A nanobody against a hemerythrin-like protein from Nocardioides

A methionine offers its flexible, greasy side chain from a helix at this site on the target, a hemerythrin-like domain-containing protein from Nocardioides. Everything said here about structure and binding comes from computation, with nothing measured.

Target sequence: MTGPLPTWDESARPTTTTYDDADPGAVARGDHLRQIHDMYRQGLDQVAAALDTAVAARDDEAASATALGEARSGIHALGAPVRTAGSWCGQLCRAVEQHHRIEDAVLYPALRAADDGLAAVLDRLGEEHDVVHALLGRLDDALVVVAREPGDPAHLDALVKVYGHFRTLLESHFRYEESQIGTALGVHHVMV

Starting nanobody: QVQLQESGGGLVQAGGSLRLSCAASRSIDDFVNTNWYRQPPGMQRELVATINPFGFTLYADSVKGRFTISRDRARNTVYLQMNSLKPEDTGVYYCNAVELDEDKKRLNFYWGQGTQVTVSS

Predicted structure:
Amino acid sequence: MTGPLPTWDESARPTTTTYDDADPGAVARGDHLRQIHDMYRQGLDQVAAALDTAVAARDDEAASATALGEARSGIHALGAPVRTAGSWCGQLCRAVEQHHRIEDAVLYPALRAADDGLAAVLDRLGEEHDVVHALLGRLDDALVVVAREPGDPAHLDALVKVYGHFRTLLESHFRYEESQIGTALGVHHVMV
Amino acid sequence: QVQLQESGGGLVQAGGSLRLSCAASRSIDDFVNTNWYRQPPGMQRELVATINPFGFTLYADSVKGRFTISRDRARNTVYLQMNSLKPEDTGVYYCNAVELDEDKKRLNFYWGQGTQVTVSS
Repeated sequence: MTGPLPTWDESARPTTTTYDDADPGAVARGDHLRQIHDMYRQGLDQVAAALDTAVAARDDEAASATALGEARSGIHALGAPVRTAGSWCGQLCRAVEQHHRIEDAVLYPALRAADDGLAAVLDRLGEEHDVVHALLGRLDDALVVVAREPGDPAHLDALVKVYGHFRTLLESHFRYEESQIGTALGVHHVMV
Repeated sequence: QVQLQESGGGLVQAGGSLRLSCAASRSIDDFVNTNWYRQPPGMQRELVATINPFGFTLYADSVKGRFTISRDRARNTVYLQMNSLKPEDTGVYYCNAVELDEDKKRLNFYWGQGTQVTVSS
């Protein structure tokens, strides 16, 4: 883990009220963005649960070794739970990167062409994508470290910390995006 | 160009099951996602289920717990297992694939011709 974790200032987010009174049909069409994000929220929950299991296995291994006087390595107890968390996190990371690539390349330009009044919101969303991408790199680094040195319990702690920060920012990004452009996608018939 | 061929539709009694198949002419891992839509009689086409190349899935609320989307990468095929069918599940089911065209900065949408599902009471 190198340097402080990338982040952003949520108080500086631009907002719009242009779409607050859109008709229910447009609102319903725009809800598809939230549905897509719910797919990733389920993935976030799966990774969180897998990390919780890995932490519990580490803690249980330590408690068991102490009670029995056994000097057995924690690596055996961490193997399967850590591999499970790593597999889910890798799939989630690739899916999130593709999602943002599509938004940056296709969806945001289409919305900007339809309504230039969204320019500030779309620019900020793209900036947040850059921070998320940097966090995915940090998450991958943490996973590699755990895989290379599975016997060091501090590495799992570091992974959990990076993941928690990543999850917090990504969920906040999803809510901001949904609130600011979800209905606009519906109004302008921009397909996701 | 991408060709999608649906199969597996038919007539089934309520409570029954069907499995739809969508065979793609290219690798399904090349798509952003692959979807099943349906068009009930006299209604607009609606999303039923989505799967992406990373294994994440999405279902319409009306089919959650009854329908399962899955894939066979080796056969370039996406499936829709439909259990506990109801008369309201009647319609034409369409396979849809979405492809990112980075050169043209657009999404390409490919559709099959559809397969009829009829659920009798």

Residues are numbered sequentially along each chain, without an antibody numbering scheme. That methionine is target Met39, and the binder's CDR2 loop covers it with Phe56 and Leu58, while binder Phe54 lies against target Arg94, Ala95 and Gln98. In CDR1, Val32 meets target Ile102. In CDR3, Leu107 meets target Val106 and Phe109 meets target Met191. Each step mutates the best binder so far, called the reference, and is compared with it.

Step 1 changes Lys104 to Arg and Phe109 to His, both in CDR3, and computed binding stays about level. Neither residue at 104 has a steady partner. His109 rests on target Met191 as the phenylalanine does, suggesting that a more polar ring can serve there, and binder Leu107 picks up target Val192. The starting design remains the reference.

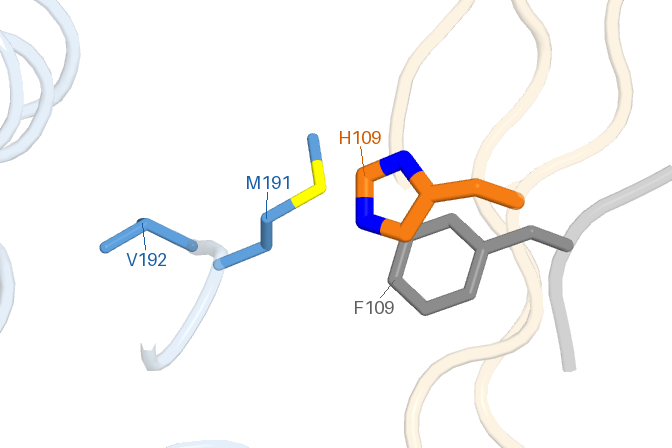
Phe109 to His beside target Met191 and Val192, with the old side chain gray, the new one orange and target residues blue. Here and below, any dashes link polar atoms that lie close in one sampled model; the text counts only contacts that most of the models share.

Step 2 changes Leu100 to Phe in CDR3, and predicted affinity is higher. The leucine only grazes target Arg101, Ile102 and Val106, whereas the phenylalanine settles against all of them and Ala105. A broad, flat ring probably covers this largely nonpolar stretch of helix more fully. Binder Phe56 also gains target Trp88. This design becomes the reference.

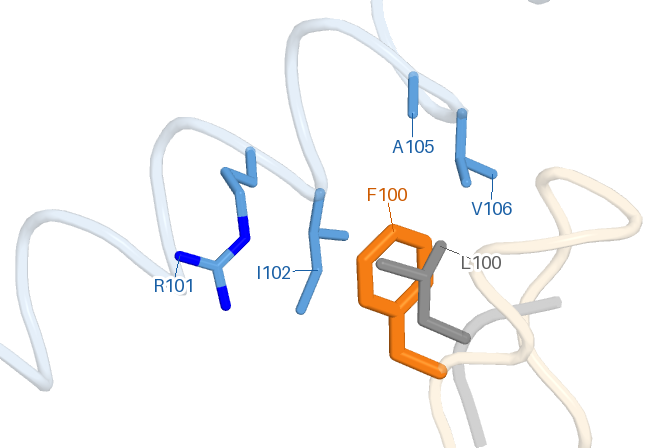
Leu100 to Phe with target Arg101, Ile102, Ala105 and Val106.

Step 3 combines Val32 to Asn in CDR1 with Phe54 to Leu in CDR2, and the modelled interaction gets weaker. Asn32 still meets target Ile102, but brings a polar amide to a hydrocarbon surface. Leu54 keeps target Ala95 while giving up Gln91 and Arg94. Either could be the cost, and neither is kept.

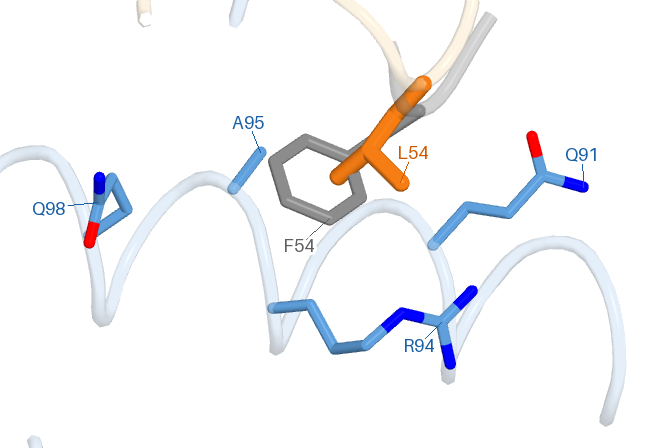
Phe54 to Leu near target Gln91, Arg94, Ala95 and Gln98.

Step 4, Asn33 to Thr in CDR1, scores about even with the reference. The asparagine brushes target Ile36 and the threonine brushes Met39, so little seems to be at stake. The reference stands.

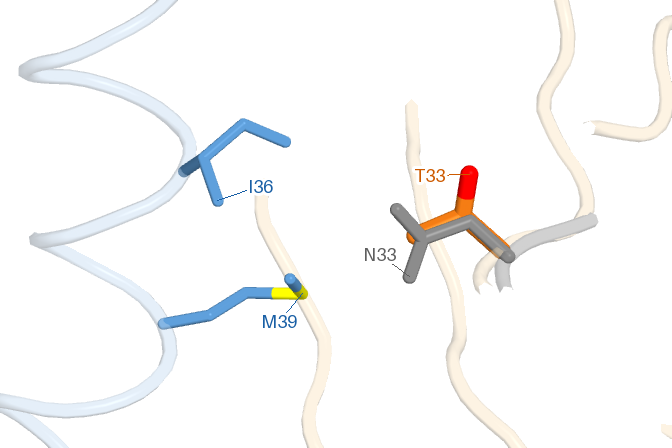
Asn33 to Thr near target Ile36 and Met39.

In step 5, Asn52 to Glu and Phe54 to Lys, both in CDR2, send computed binding sharply down. The variant cannot be placed on the target with confidence, so its contacts are unknown. In the reference, Asn52 lies on target Met39 and Phe54 on Gln91, Arg94 and Ala95. Charges may be costly to bury there, and lysine could repel the arginine. Both are dropped.

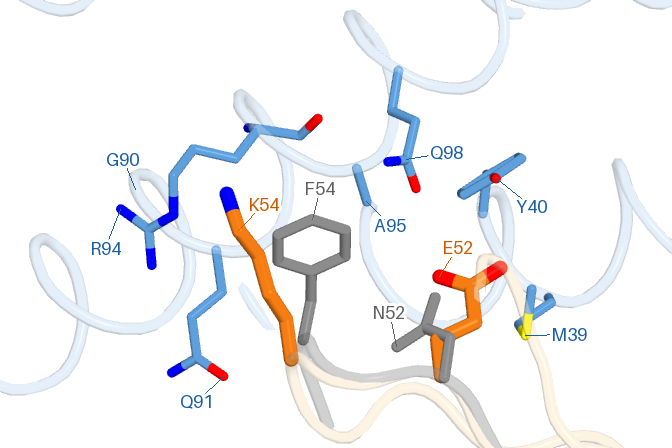
Asn52 to Glu and Phe54 to Lys, laid onto the reference pose near target Met39, Gln91, Arg94 and Ala95.

Step 6 tries Asn52 to Tyr with Phe54 to Met, and the result is expected to be a weaker binder. Tyr52 stays on target Met39, and Met54 trades Arg94 for Trp88 and Leu92. The pose moves, however: binder Phe56 loses those same Trp88 and Leu92 contacts, and binder Leu58 leaves target Gln35. The new side chains may be displacing their neighbours, and the reference is unchanged.

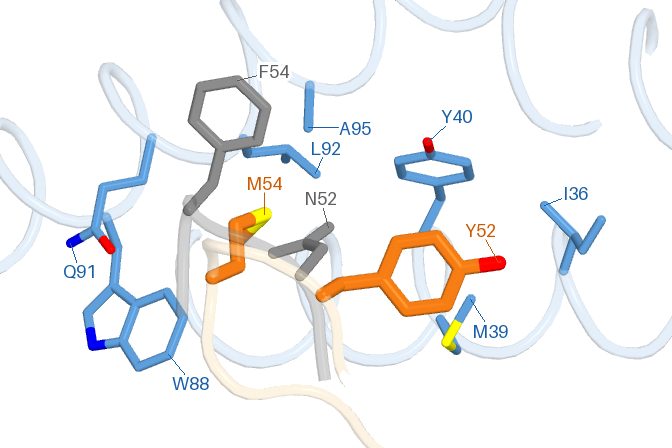
Asn52 to Tyr and Phe54 to Met with target Met39, Trp88, Gln91, Leu92 and Ala95.

With Phe54 to Ile and Phe100 to Ile in step 7, predicted affinity is much lower. Ile54 merely skims target Arg94, and Ile100 keeps Ile102 and Val106 but lets go of Arg101 and Ala105. The binder shifts, taking its Phe56 off target Met39 and Gly43 and its Leu58 off Gln35. Fresh contacts, such as binder Thr50 on target Met39, apparently fail to compensate. Neither isoleucine is retained.

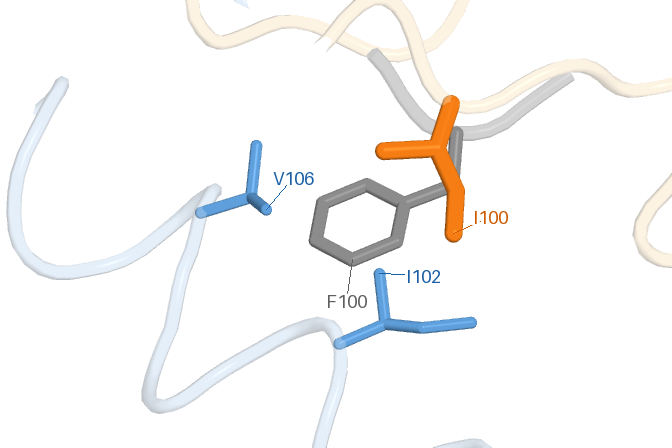
Phe100 to Ile near target Ile102 and Val106, with the old binder laid onto the new pose.

Step 8 pairs Asn52 to Asp with Phe56 to Gln in CDR2, and it scores far below the reference. No reliable pose emerges. Phe56 had spanned target Met39, Gly43, Trp88, Gln91, Leu92 and Ala95, a mostly nonpolar surface that an amide probably suits poorly. A charge beside Met39 may also hurt. The pair is discarded.

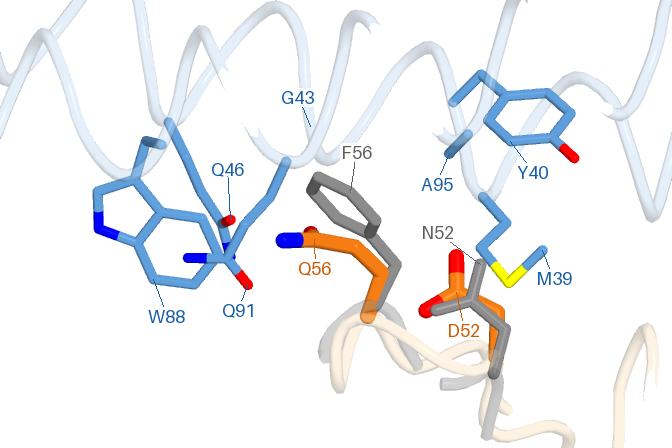
Asn52 to Asp and Phe56 to Gln, laid onto the reference pose near target Met39, Gly43, Trp88 and Ala95.

Step 9 changes Phe100 to Met and Leu107 to Val in CDR3, and the modelled interaction gets much weaker. The binder's placement is again uncertain. Both original residues lean on target Ile102, so removing the ring and shortening the leucine may leave that patch poorly covered. The reference keeps its place.

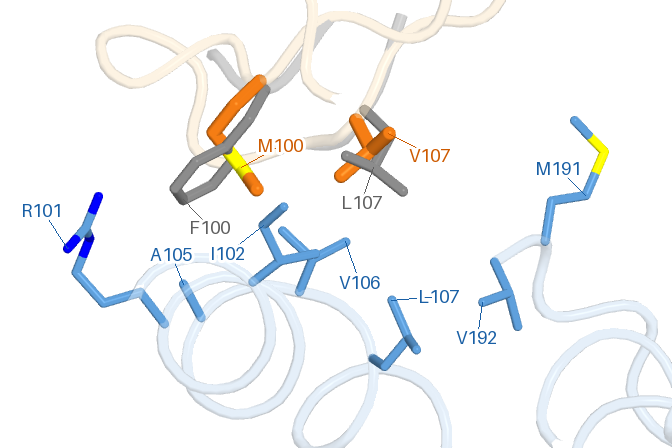
Phe100 to Met and Leu107 to Val, laid onto the reference pose near target Arg101, Ile102, Ala105 and Val106.

In step 10, Thr50 to Tyr in CDR2, computed binding goes down. The threonine lightly touches target Met39, while the tyrosine reaches Ile36, and binder Phe56 loses target Trp88. The bulky ring may disturb the loop's fit, so a new contact need not be a gain. Thr50 stays.

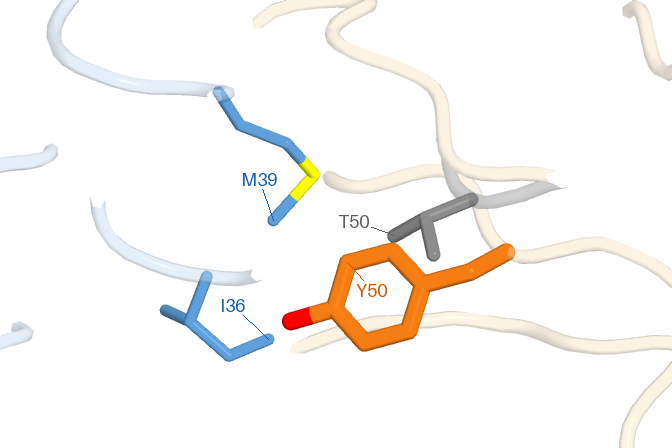
Thr50 to Tyr with target Ile36 and Met39.

Step 11 brings Phe100 to Val and Arg106 to His in CDR3, giving what is expected to be a far weaker binder. Its pose is too uncertain to read. Binder Arg106 had only grazed target Val106, so the loss of the well-seated ring at 100 is the likelier cause, though this step cannot separate them. Neither carries forward.

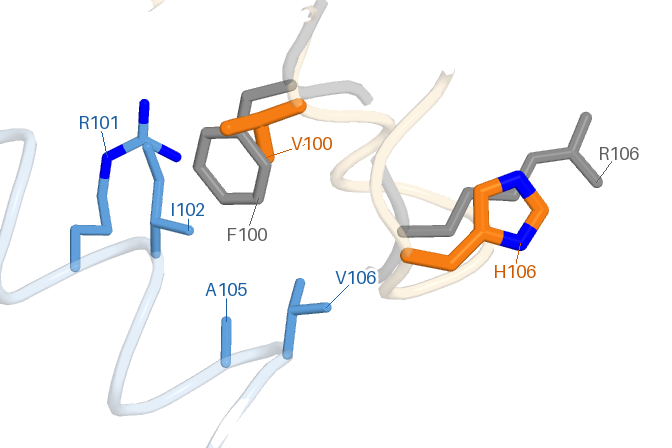
Phe100 to Val and Arg106 to His near target Arg101, Ile102, Ala105 and Val106.

Step 12 joins Phe54 to Leu with Leu58 to Ala in CDR2, and it scores above the reference. Both side chains shrink: Leu54 holds only target Gln91, Ala58 holds only Gln35, and binder Phe56 loses target Leu92. Yet binder Thr50 now rests on target Met39, and the framework joins in, with Gln44 hydrogen bonding to target Arg29 and Leu47 lying against His32. Less bulk may let the nanobody sit closer. Leu54 also featured in step 3, so its effect may depend on its company. This design becomes the reference.

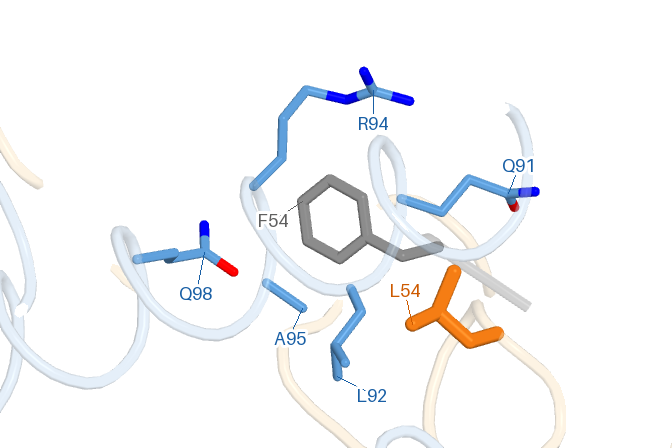
Phe54 to Leu near target Gln91, Leu92, Arg94 and Ala95.

Step 13 returns Phe100 to Leu, and predicted affinity is much lower. Leu100 keeps target Ile102 but loses Arg101, Ala105 and Val106, and binder Lys105 also comes off target Ala105. As a lone mutation, this supports the reading of step 2 that the ring's breadth matters. Phe100 stays.

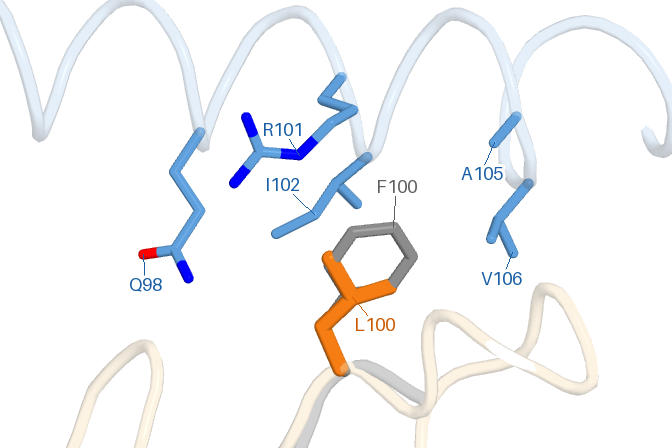
Phe100 to Leu with target Arg101, Ile102, Ala105 and Val106.

Step 14, Arg106 to Met in CDR3, leaves computed binding essentially unchanged. Either side chain only skirts target Val106, so the positive charge appears dispensable. The reference holds.

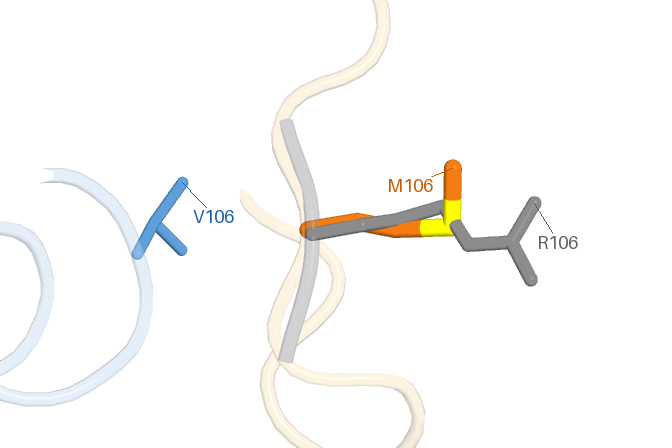
Arg106 to Met beside target Val106.

Step 15 combines Asn33 to Thr with Phe109 to His, and the modelled interaction gets stronger. Thr33 brushes target Ile36 and Met39 much as the asparagine does, and His109 remains on Met191. Binder Gln44 adds a hydrogen bond to the backbone of target Gly25. Both mutations appeared in neutral steps on earlier references, and their own contacts do not explain the gain. They are carried into the new reference.

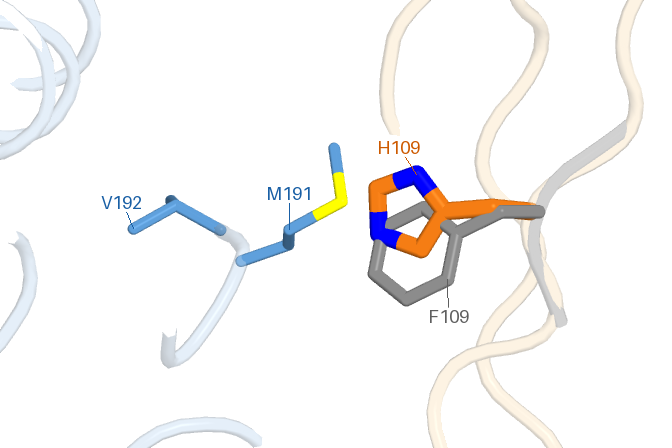
Phe109 to His beside target Met191 and Val192.

With Phe56 to Trp and Arg106 to Met in step 16, predicted affinity is about the same. Phe56 by now lies on target Met39, Gln42, Gly43 and Gln46. Tryptophan extends to Tyr40, Leu92 and Ala95 and hydrogen bonds to Gln46, while binder Thr33 settles onto target Met39 and Met106 stays peripheral. Why the wider coverage brings no gain is unclear. The reference is retained.

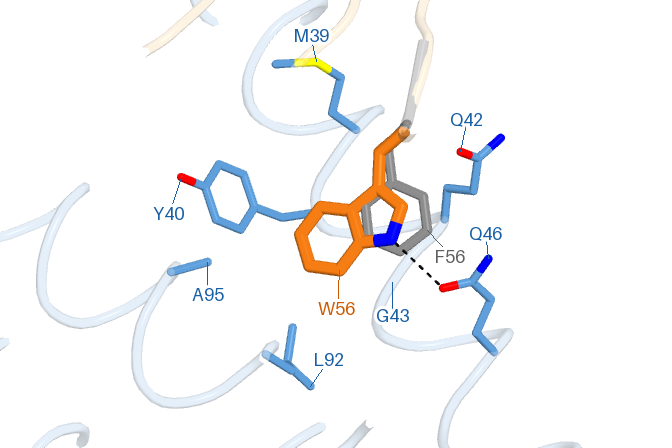
Phe56 to Trp with target Met39, Tyr40, Gln42, Gly43, Gln46, Leu92 and Ala95.

Step 17 changes Phe56 to Met and Tyr59 to Thr in CDR2, and it scores level with the reference. Met56 covers target Met39 and Leu92, and either residue at 59 just skims Gln35. Position 56 seems to accept different large hydrophobic side chains. Neither mutation is adopted.

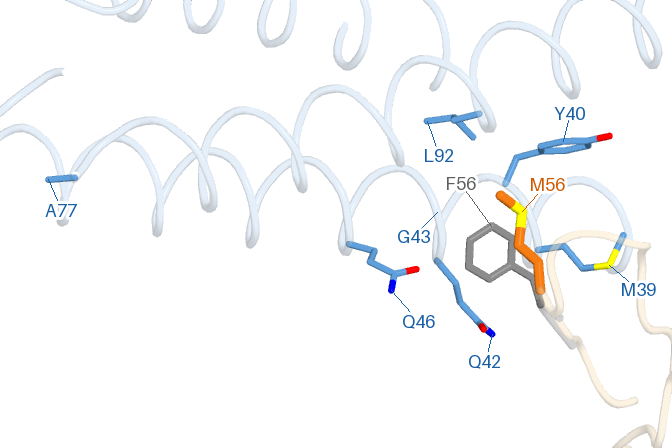
Phe56 to Met near target Met39, Gly43, Gln46 and Leu92.

The best design overall comes from step 15, carrying Asn33 to Thr, Phe54 to Leu, Leu58 to Ala, Leu100 to Phe and Phe109 to His. It is expected to be a far stronger binder than the start, and its interface is modelled with confidence.

Final nanobody: QVQLQESGGGLVQAGGSLRLSCAASRSIDDFVTTNWYRQPPGMQRELVATINPLGFTAYADSVKGRFTISRDRARNTVYLQMNSLKPEDTGVYYCNAVEFDEDKKRLNHYWGQGTQVTVSS

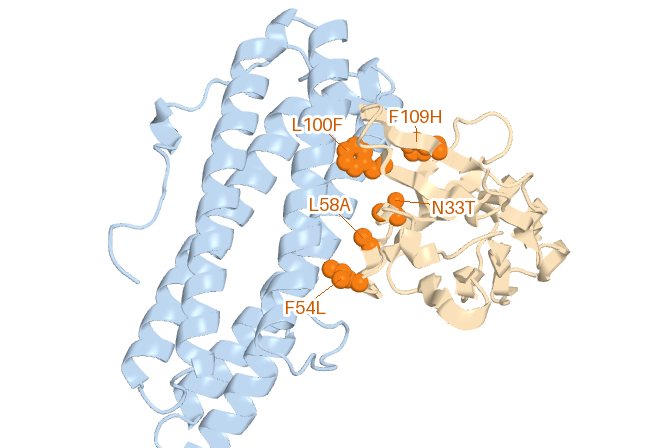
The final complex, with the target pale blue, the binder pale orange and side chains that differ from the start as orange spheres.

The predictions favor a binder that covers two largely nonpolar patches. On target Arg101, Ile102, Ala105 and Val106, the clearest preference is phenylalanine at binder position 100, flanked by Val32 and Leu107. Around target Met39, they favor a large hydrophobic residue at 56, modest uncharged ones at 50 and 52, and leucine at 54 paired with alanine at 58. A ring at binder position 109 covers target Met191, while 104 and 106 appear tolerant.

Polar contacts complete the model: binder Gln44 hydrogen bonds to target Gly25 and Arg29, and Tyr37 to His32, while binder Asp61 and Glu102 form salt bridges with target Arg34 and Arg101 respectively. None of these binder residues is mutated, so their worth is untested. The predictions argue against aliphatic residues at 100 and tyrosine at 50 and, on evidence from paired mutations only, against charges at 52 and 54 or a polar amide at 56.